The target is a peptidase A2 domain-containing protein from an unclassified Candidatus Bathyarchaeota archaeon, possibly just one domain of it.

Target sequence: MIVKAEVTLKGLRGSEKCRALVDTGAIMTVVDRSLAEAIGVTYTSRKRSLTSATGHKLVGEIAIVRELTVEDEVLDYEKVLVVEFDGEVKKALRKLDVNDSIILGVTSVELASFLPDTTTGKLRKIEAFLF

Starting binder, an 88-residue minibinder: SKEEEEDEEEEEEEEEEYREEAEILVEFQDIEEEEYIEFLRELRRRKNPNSNPEIVERIAEYKEIRERNIEMFEAIIERRRRRREEAS

The predicted pose of the binder on its target:
Amino acid sequence: MIVKAEVTLKGLRGSEKCRALVDTGAIMTVVDRSLAEAIGVTYTSRKRSLTSATGHKLVGEIAIVRELTVEDEVLDYEKVLVVEFDGEVKKALRKLDVNDSIILGVTSVELASFLPDTTTGKLRKIEAFLF
Amino acid sequence: SKEEEEDEEEEEEEEEEYREEAEILVEFQDIEEEEYIEFLRELRRRKNPNSNPEIVERIAEYKEIRERNIEMFEAIIERRRRRREEAS
Repeated sequence: MIVKAEVTLKGLRGSEKCRALVDTGAIMTVVDRSLAEAIGVTYTSRKRSLTSATGHKLVGEIAIVRELTVEDEVLDYEKVLVVEFDGEVKKALRKLDVNDSIILGVTSVELASFLPDTTTGKLRKIEAFLF
Repeated sequence: SKEEEEDEEEEEEEEEEYREEAEILVEFQDIEEEEYIEFLRELRRRKNPNSNPEIVERIAEYKEIRERNIEMFEAIIERRRRRREEAS
């Protein structure tokens, strides 16, 4: 099953709560530029490219989100890659019934003490795997 | 209007300094994250379904390091803010 999670991004200017695709092939969380601008992120002068699970190469600028909440866990000063999502990416995300402006990366998920569970399509707390 | 110009200049300087501090934080995070990500990739290559205790411990260590880096970042920001206030 495709894994989805509830996230809240809080920046310097605003906040956005959304349902995000969890992409275990994405090492860093990726945010569309329009969403990043709406909440107000702090850009750095550093750029990076990532390859998504679908094989698309995404090139963007590294920024800091003041607060990224994954389900019930808060991450302060979370690093994200800000990219201009093209129409193909947005269309693919909408077909998956998730927000079309964010892809939650594996580092954010695990830093929040979750692992993706493809059998349920949800995140599971690390404690649930200690049996 | 002179007050307005000074406020705009001060705001621009603050944003540039905050951006510089954010670059420092990202550099710290990159160093620590690279080691952590390589650890996770090694665990996945081994196909070990009972590596959960190792994952939990490593995640806890990473969170501690990240919290320390964030505390250092916040201290740098606060120290620079106070120096600006004292110099004015």

The site includes the target's Thr42–Arg46 and Asp76–Lys79 stretches and a helix bearing Glu110 and Leu111. The binder meets it with two helices and their connecting loop. All structures here are models, and every binding outcome is predicted from them rather than measured.

Problem. The starting design is the current lead. How does it fare with R41A and R44K in helix 1 and K63Y in helix 2?

Solution. The calculation disfavors them. Binder Arg44 had a salt bridge to target Glu110, while binder Lys63 lay against target Leu111 and hydrogen-bonded to Ser113. The variant cannot be placed reliably, so what replaces these contacts is unknown.

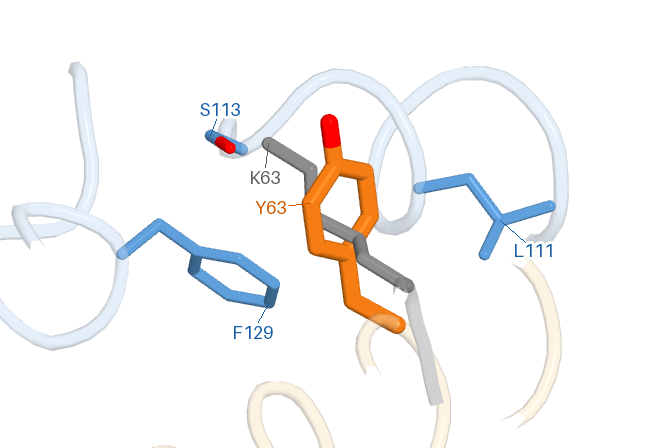
K63Y near target Leu111, Ser113 and Phe129, with the old side chain gray, the new orange and target residues blue. The close-ups each come from a single predicted structure, whose polar contacts are dashed; some don't hold up in repeat predictions, and the text doesn't count them.

Problem. What happens with E23T in helix 1 and K63W and R66D in helix 2?

Solution. This set is disfavored, and its position is uncertain. Binder Glu23 hydrogen-bonded to target Ser45; binder Arg66 bonded to the backbone of target Asp76 and Tyr77 and paired with Glu78. Aspartate could plausibly be repelled by that acidic patch.

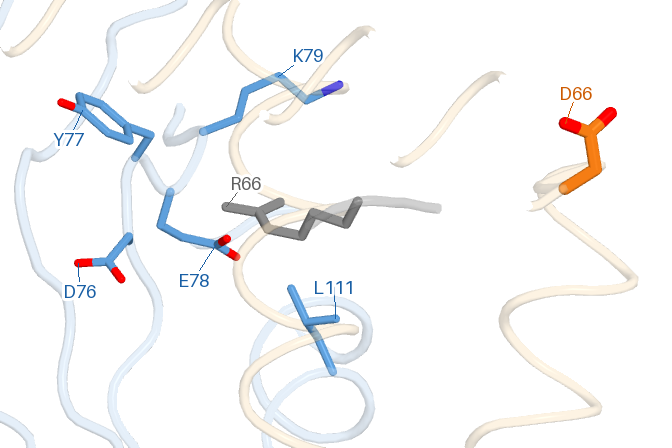
R66D overlaid on the earlier pose, near target Asp76, Tyr77 and Glu78.

Problem. What do E23G and E27D in helix 1 and F73M in helix 2 do?

Solution. The calculation strongly favors them, and all three enter the current lead. Binder Gly23 gives up glutamate's contacts with target Thr44 and Ser45, but its backbone hydrogen-bonds to target Arg46. Binder Asp27 forms a salt bridge with Arg46, which Glu27 only grazed. Binder Met73 keeps phenylalanine's contact with target Tyr77 and adds Ile64.

The binder shifts, pairing its Glu20 with target Arg46 and its Asp30 with target Arg48, while its Leu25 and Gln29 leave target Tyr77. Removing a side chain may let the helix settle against these arginines, though no swap is tested alone.

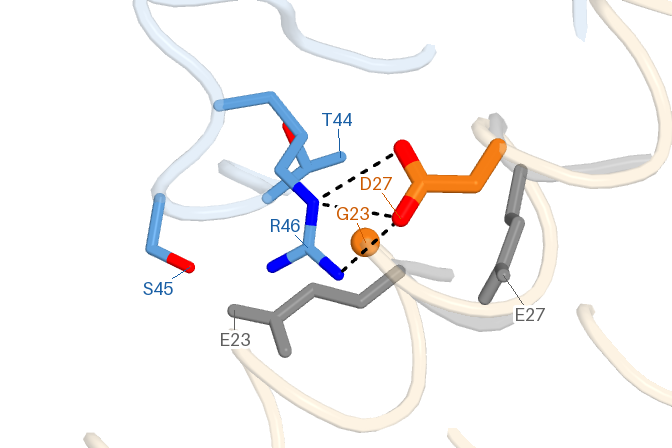
E23G and E27D beside target Thr44, Ser45 and Arg46.

Problem. How does the current lead take L40R in helix 1 with R66F and I77L in helix 2?

Solution. It becomes strongly disfavored, with no dependable placement. Phenylalanine cannot donate the hydrogen bonds that binder Arg66 made to the target backbone. Leucine also reshapes binder position 77, which rested on target Leu12 and Tyr77.

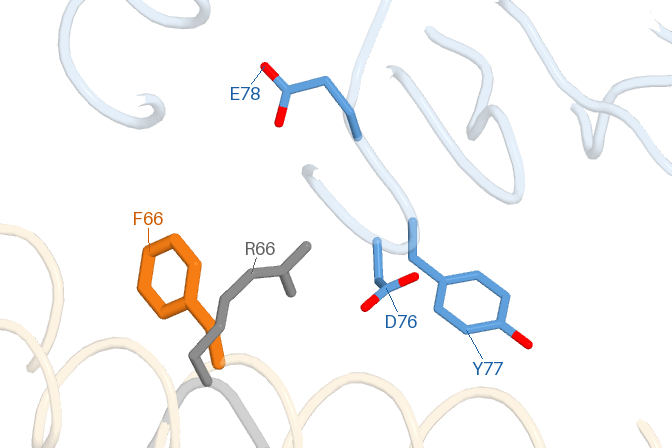
R66F overlaid on the earlier pose, near target Asp76, Tyr77 and Glu78.

Problem. What follows from R19I, I24Y and Y36W, all in helix 1?

Solution. The calculation strongly disfavors them and settles on no clear arrangement. Binder Arg19 lay along target Tyr43 and Thr44 and paired with Glu61, a salt bridge isoleucine cannot make. The other swaps enlarge residues at the interface's fringe.

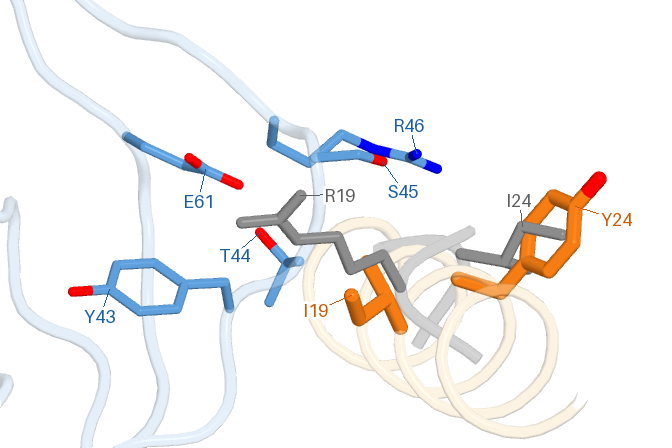
R19I and I24Y near target Tyr43, Arg46 and Glu61.

Problem. Consider E20R and G23A in helix 1 with I65K in helix 2: what results?

Solution. They are heavily disfavored. Reversing the charge at binder position 20 loses its salt bridge to target Arg46. Binder Ala23 touches Arg46 but lacks glycine's backbone bond, and binder Asp30 parts from target Arg48. Even a methyl group may crowd this spot. Binder position 65 stays off the target.

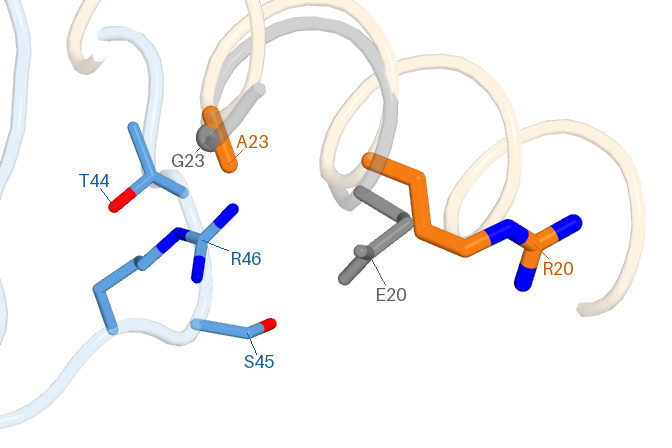
G23A and E20R beside target Thr44, Ser45 and Arg46.

Problem. How do R19K and E20S in helix 1 fare with I59T in helix 2?

Solution. The calculation comes out strongly against them, leaving the pose unresolved. Lysine keeps binder Arg19's charge but may meet target Glu61 less well, and serine lacks the charge that paired binder Glu20 with target Arg46.

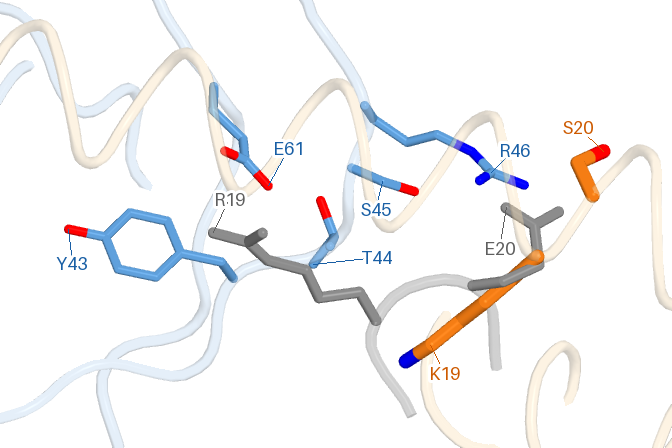
R19K and E20S overlaid on the earlier pose, near target Arg46 and Glu61.

Problem. What is the effect of Q29E, D30T and I37S along helix 1?

Solution. This variant is strongly disfavored and cannot be positioned with confidence. Binder Asp30 bridged target Arg48 and Lys79, and binder Ile37 sat against target Glu110 and Leu111. Threonine removes the charge and serine most of the nonpolar surface, so either could matter.

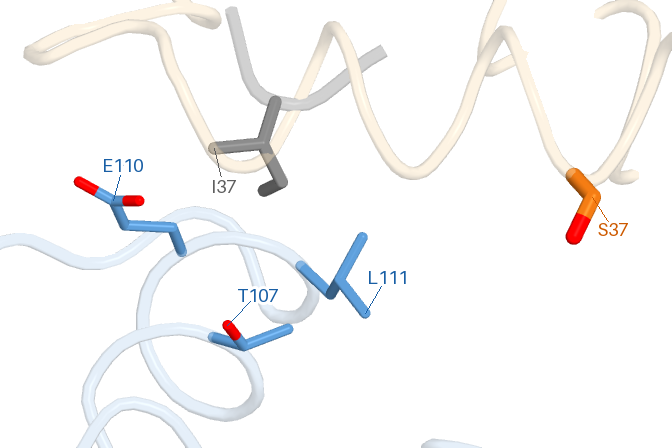
I37S overlaid on the earlier pose, near target Thr107, Glu110 and Leu111.

Problem. What about E14I and E42A in helix 1 with V56M in helix 2?

Solution. The calculation favors them, and all three join the current lead. Binder positions 14 and 42 make no lasting target contact before or after, and binder Met56 leans on target Phe131 as valine did. Flexible methionine may fit the ring better, but the contacts do not explain the gain.

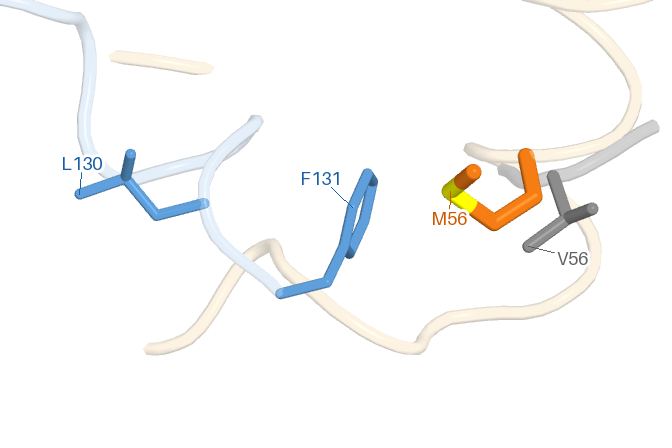
V56M beside target Leu130 and Phe131.

Problem. What comes of G23D in helix 1, N50S in the loop and I77V in helix 2?

Solution. They are strongly disfavored, with no trustworthy pose. Aspartate might seem suited to target Arg46, but it adds bulk where binder Gly23 bonded through its backbone. The other swaps shorten binder residues touching target Phe131 (position 50) and target Leu12, Thr42 and Tyr77 (position 77).

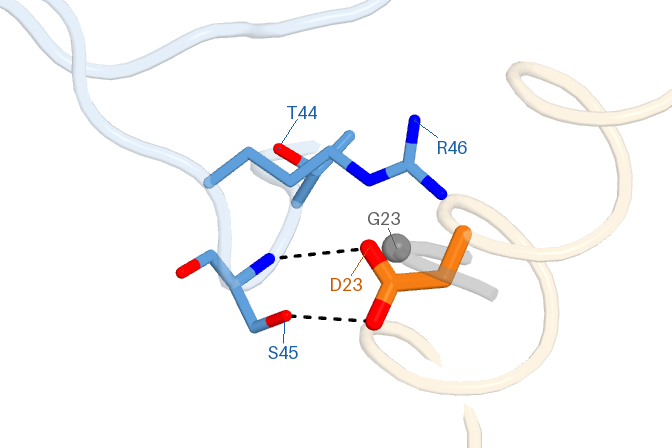
G23D near target Thr44, Ser45 and Arg46.

Problem. How do tyrosines fare in E20Y and R41Y of helix 1 and I77Y of helix 2?

Solution. The calculation disfavors them by a wide margin. Binder Tyr77 keeps isoleucine's contacts, reaches target Arg66 and hydrogen-bonds to target Thr42. However, binder positions 20 and 41 lose salt bridges to target Arg46 and Glu110, and binder Arg66 loses its bond to target Tyr77's backbone. These losses probably outweigh the added packing.

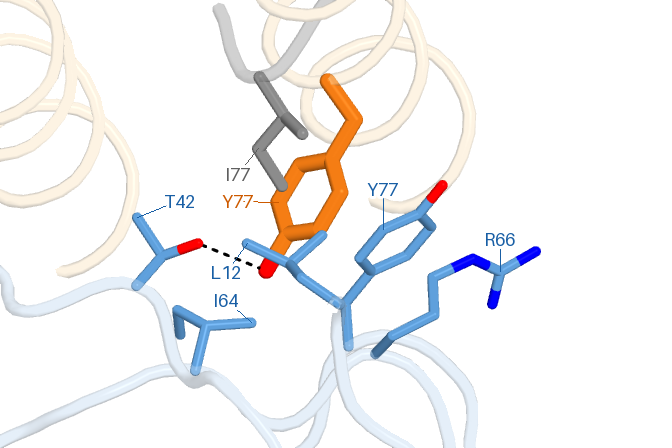
I77Y among target Leu12, Thr42, Ile64, Arg66 and Tyr77.

Problem. What happens with R19K and E33K in helix 1 and E74V in helix 2?

Solution. The set is strongly disfavored, and its placement is unclear. Binder Glu33 sat near the like-charged target Glu78 but also paired with Lys79, so lysine may trade one repulsion for another. Binder Arg19's link to target Glu61 and binder Glu74's contact with target Tyr77 are also at stake.

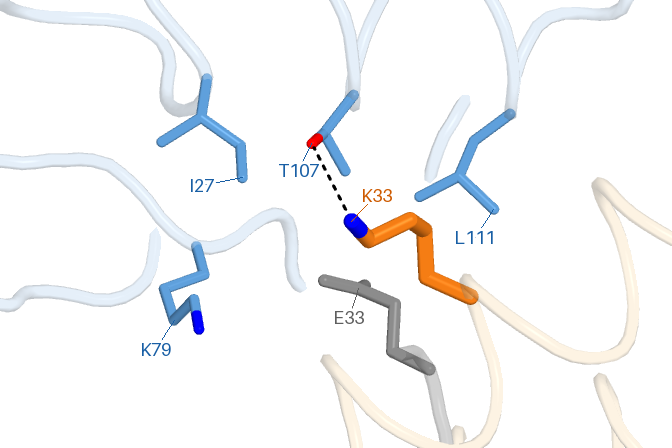
E33K near target Lys79, Thr107 and Leu111.

Problem. What do E20L and R44L in helix 1 do alongside S51A in the loop?

Solution. The calculation strongly disfavors them and finds no convincing fit. Leucine can replace neither binder Glu20's salt bridge to target Arg46 nor binder Arg44's to target Glu110, a likely cost. Binder Ser51 only brushed target Phe131.

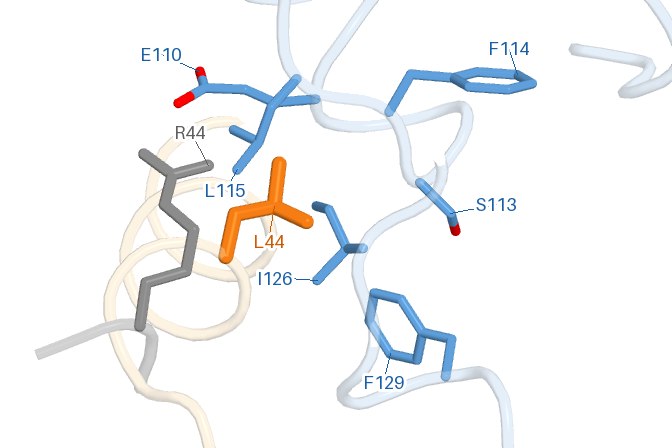
R44L overlaid on the earlier pose, near target Glu110 and Leu115.

Problem. How does the current lead respond to D30M in helix 1 with R66H and I70V in helix 2?

Solution. The result is disfavored. Binder Met30 touches target Lys79 but forfeits aspartate's salt bridges. Binder His66 keeps the backbone bond to target Asp76 and meets Leu111, yet loses the bond to Tyr77, which binder Val70 still touches. The binder shifts and its Arg19 leaves target Glu61, so lost charge pairing is a plausible cause.

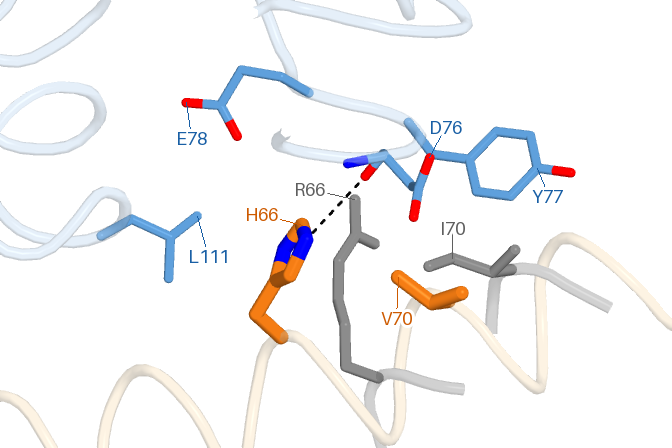
R66H and I70V near target Asp76, Tyr77, Glu78 and Leu111.

Problem. What results from E33F, Y36F and R41H in helix 1?

Solution. They are heavily disfavored, with no reliable model of the complex. Phenylalanines at binder positions 33 and 36 could still suit target Leu111, but binder Glu33's pairing with target Lys79 is forfeited. Short, mostly neutral histidine is probably a poor substitute for binder Arg41 opposite target Glu110.

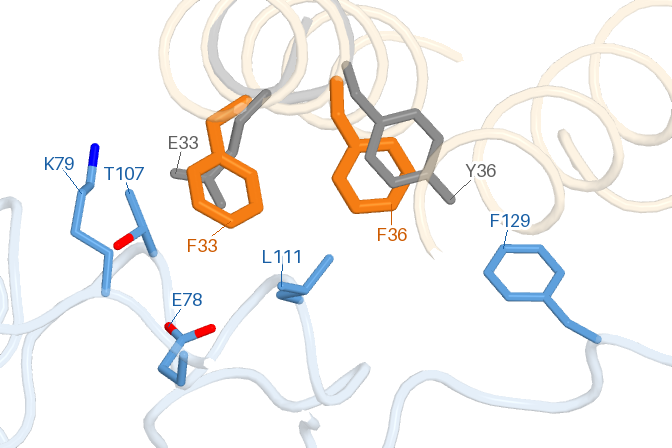
E33F and Y36F near target Glu78, Lys79, Leu111 and Phe129.

Problem. How does R19I in helix 1 fare with I59V and E74M in helix 2?

Solution. The calculation strongly disfavors the combination, whose pose remains uncertain. Binder position 19 again loses its charge opposite target Glu61. Valine also trims binder Ile59, which touched target Phe129, and methionine alters the binder's contact with target Tyr77.

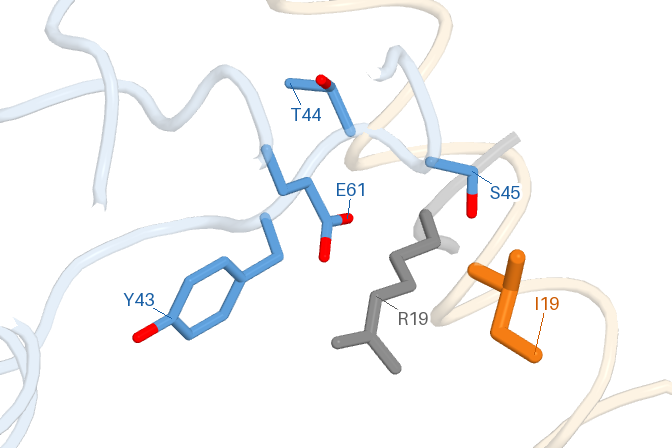
R19I overlaid on the earlier pose, near target Tyr43, Thr44, Ser45 and Glu61.

Problem. What follows from R41I and R44P in helix 1 and Y62F in helix 2?

Solution. This variant is strongly disfavored and has no well-defined position. Both binder arginines paired with target Glu110, and proline may also distort the helix. Binder Tyr62 had only glancing contact with target Leu111.

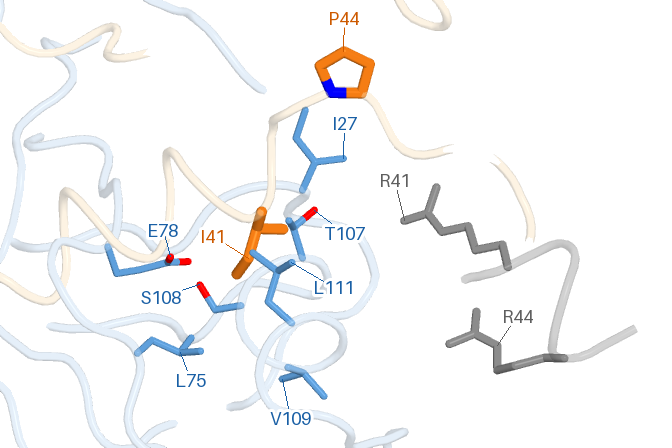
R41I and R44P near target Thr107, Ser108, Val109 and Leu111.

Problem. What about R19M and L43I in helix 1 with E74L in helix 2?

Solution. The calculation strongly disfavors them, without a credible placement. Methionine might imitate binder Arg19's packing along target Tyr43–Ser45, but not its salt bridge to Glu61. Binder Glu74's contact with target Tyr77 changes too, so the cause is not isolated.

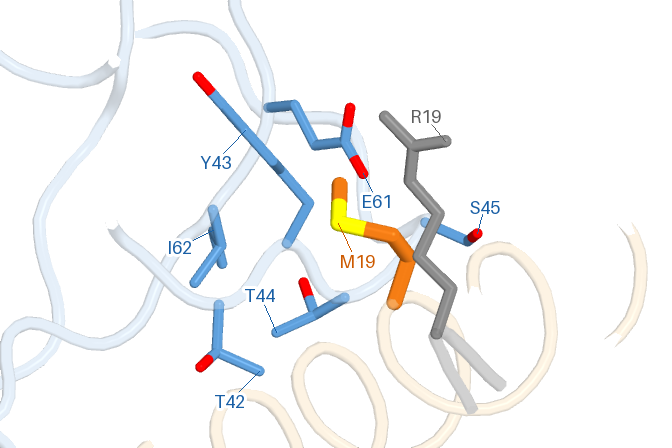
R19M overlaid on the earlier pose, near target Tyr43, Thr44, Ser45 and Glu61.

The best design carries E14I, E23G, E27D, E42A, V56M and F73M. The calculation strongly favors it over the start and models its interface with confidence.

Final sequence: SKEEEEDEEEEEEIEEEYREEAGILVDFQDIEEEEYIEFLRALRRRKNPNSNPEIMERIAEYKEIRERNIEMMEAIIERRRRRREEAS

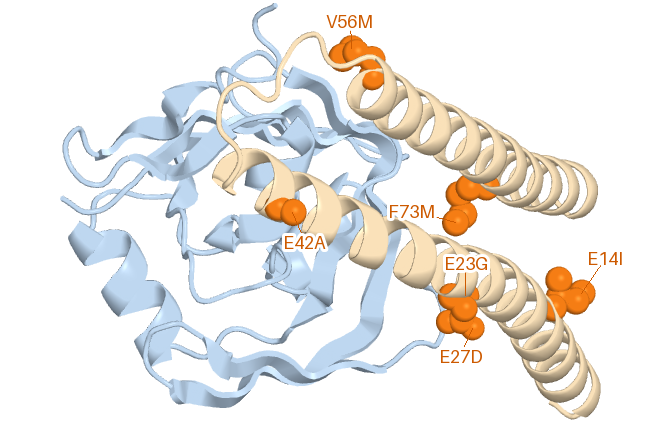
The final complex, target pale blue and binder pale orange, with side chains that differ from the start as orange spheres.

Because swaps came in groups, the lessons for single positions are inferences. The predictions favor matched charges along binder helix 1: Arg19 for target Glu61, Glu20 and Asp27 for target Arg46, Asp30 and Glu33 for the target's basic Arg48 and Lys79, and Arg41 and Arg44 for target Glu110. They favor glycine at binder position 23, where the backbone meets target Arg46, and arginine at binder position 66 to bond with the backbone of target Asp76 and Tyr77.

Nonpolar side chains complete the modeled interface: binder Val26 and Met73 on target Ile64, binder Ile70, Met73 and Ile77 around target Tyr77, binder Ile37 on target Leu111, and binder Leu40, Met56 and Ile59 on the target's Phe129–Phe131 stretch. The predictions argue against neutralizing or reversing the paired charges, restoring a side chain at binder position 23, or trading salt bridges for hydrophobic bulk.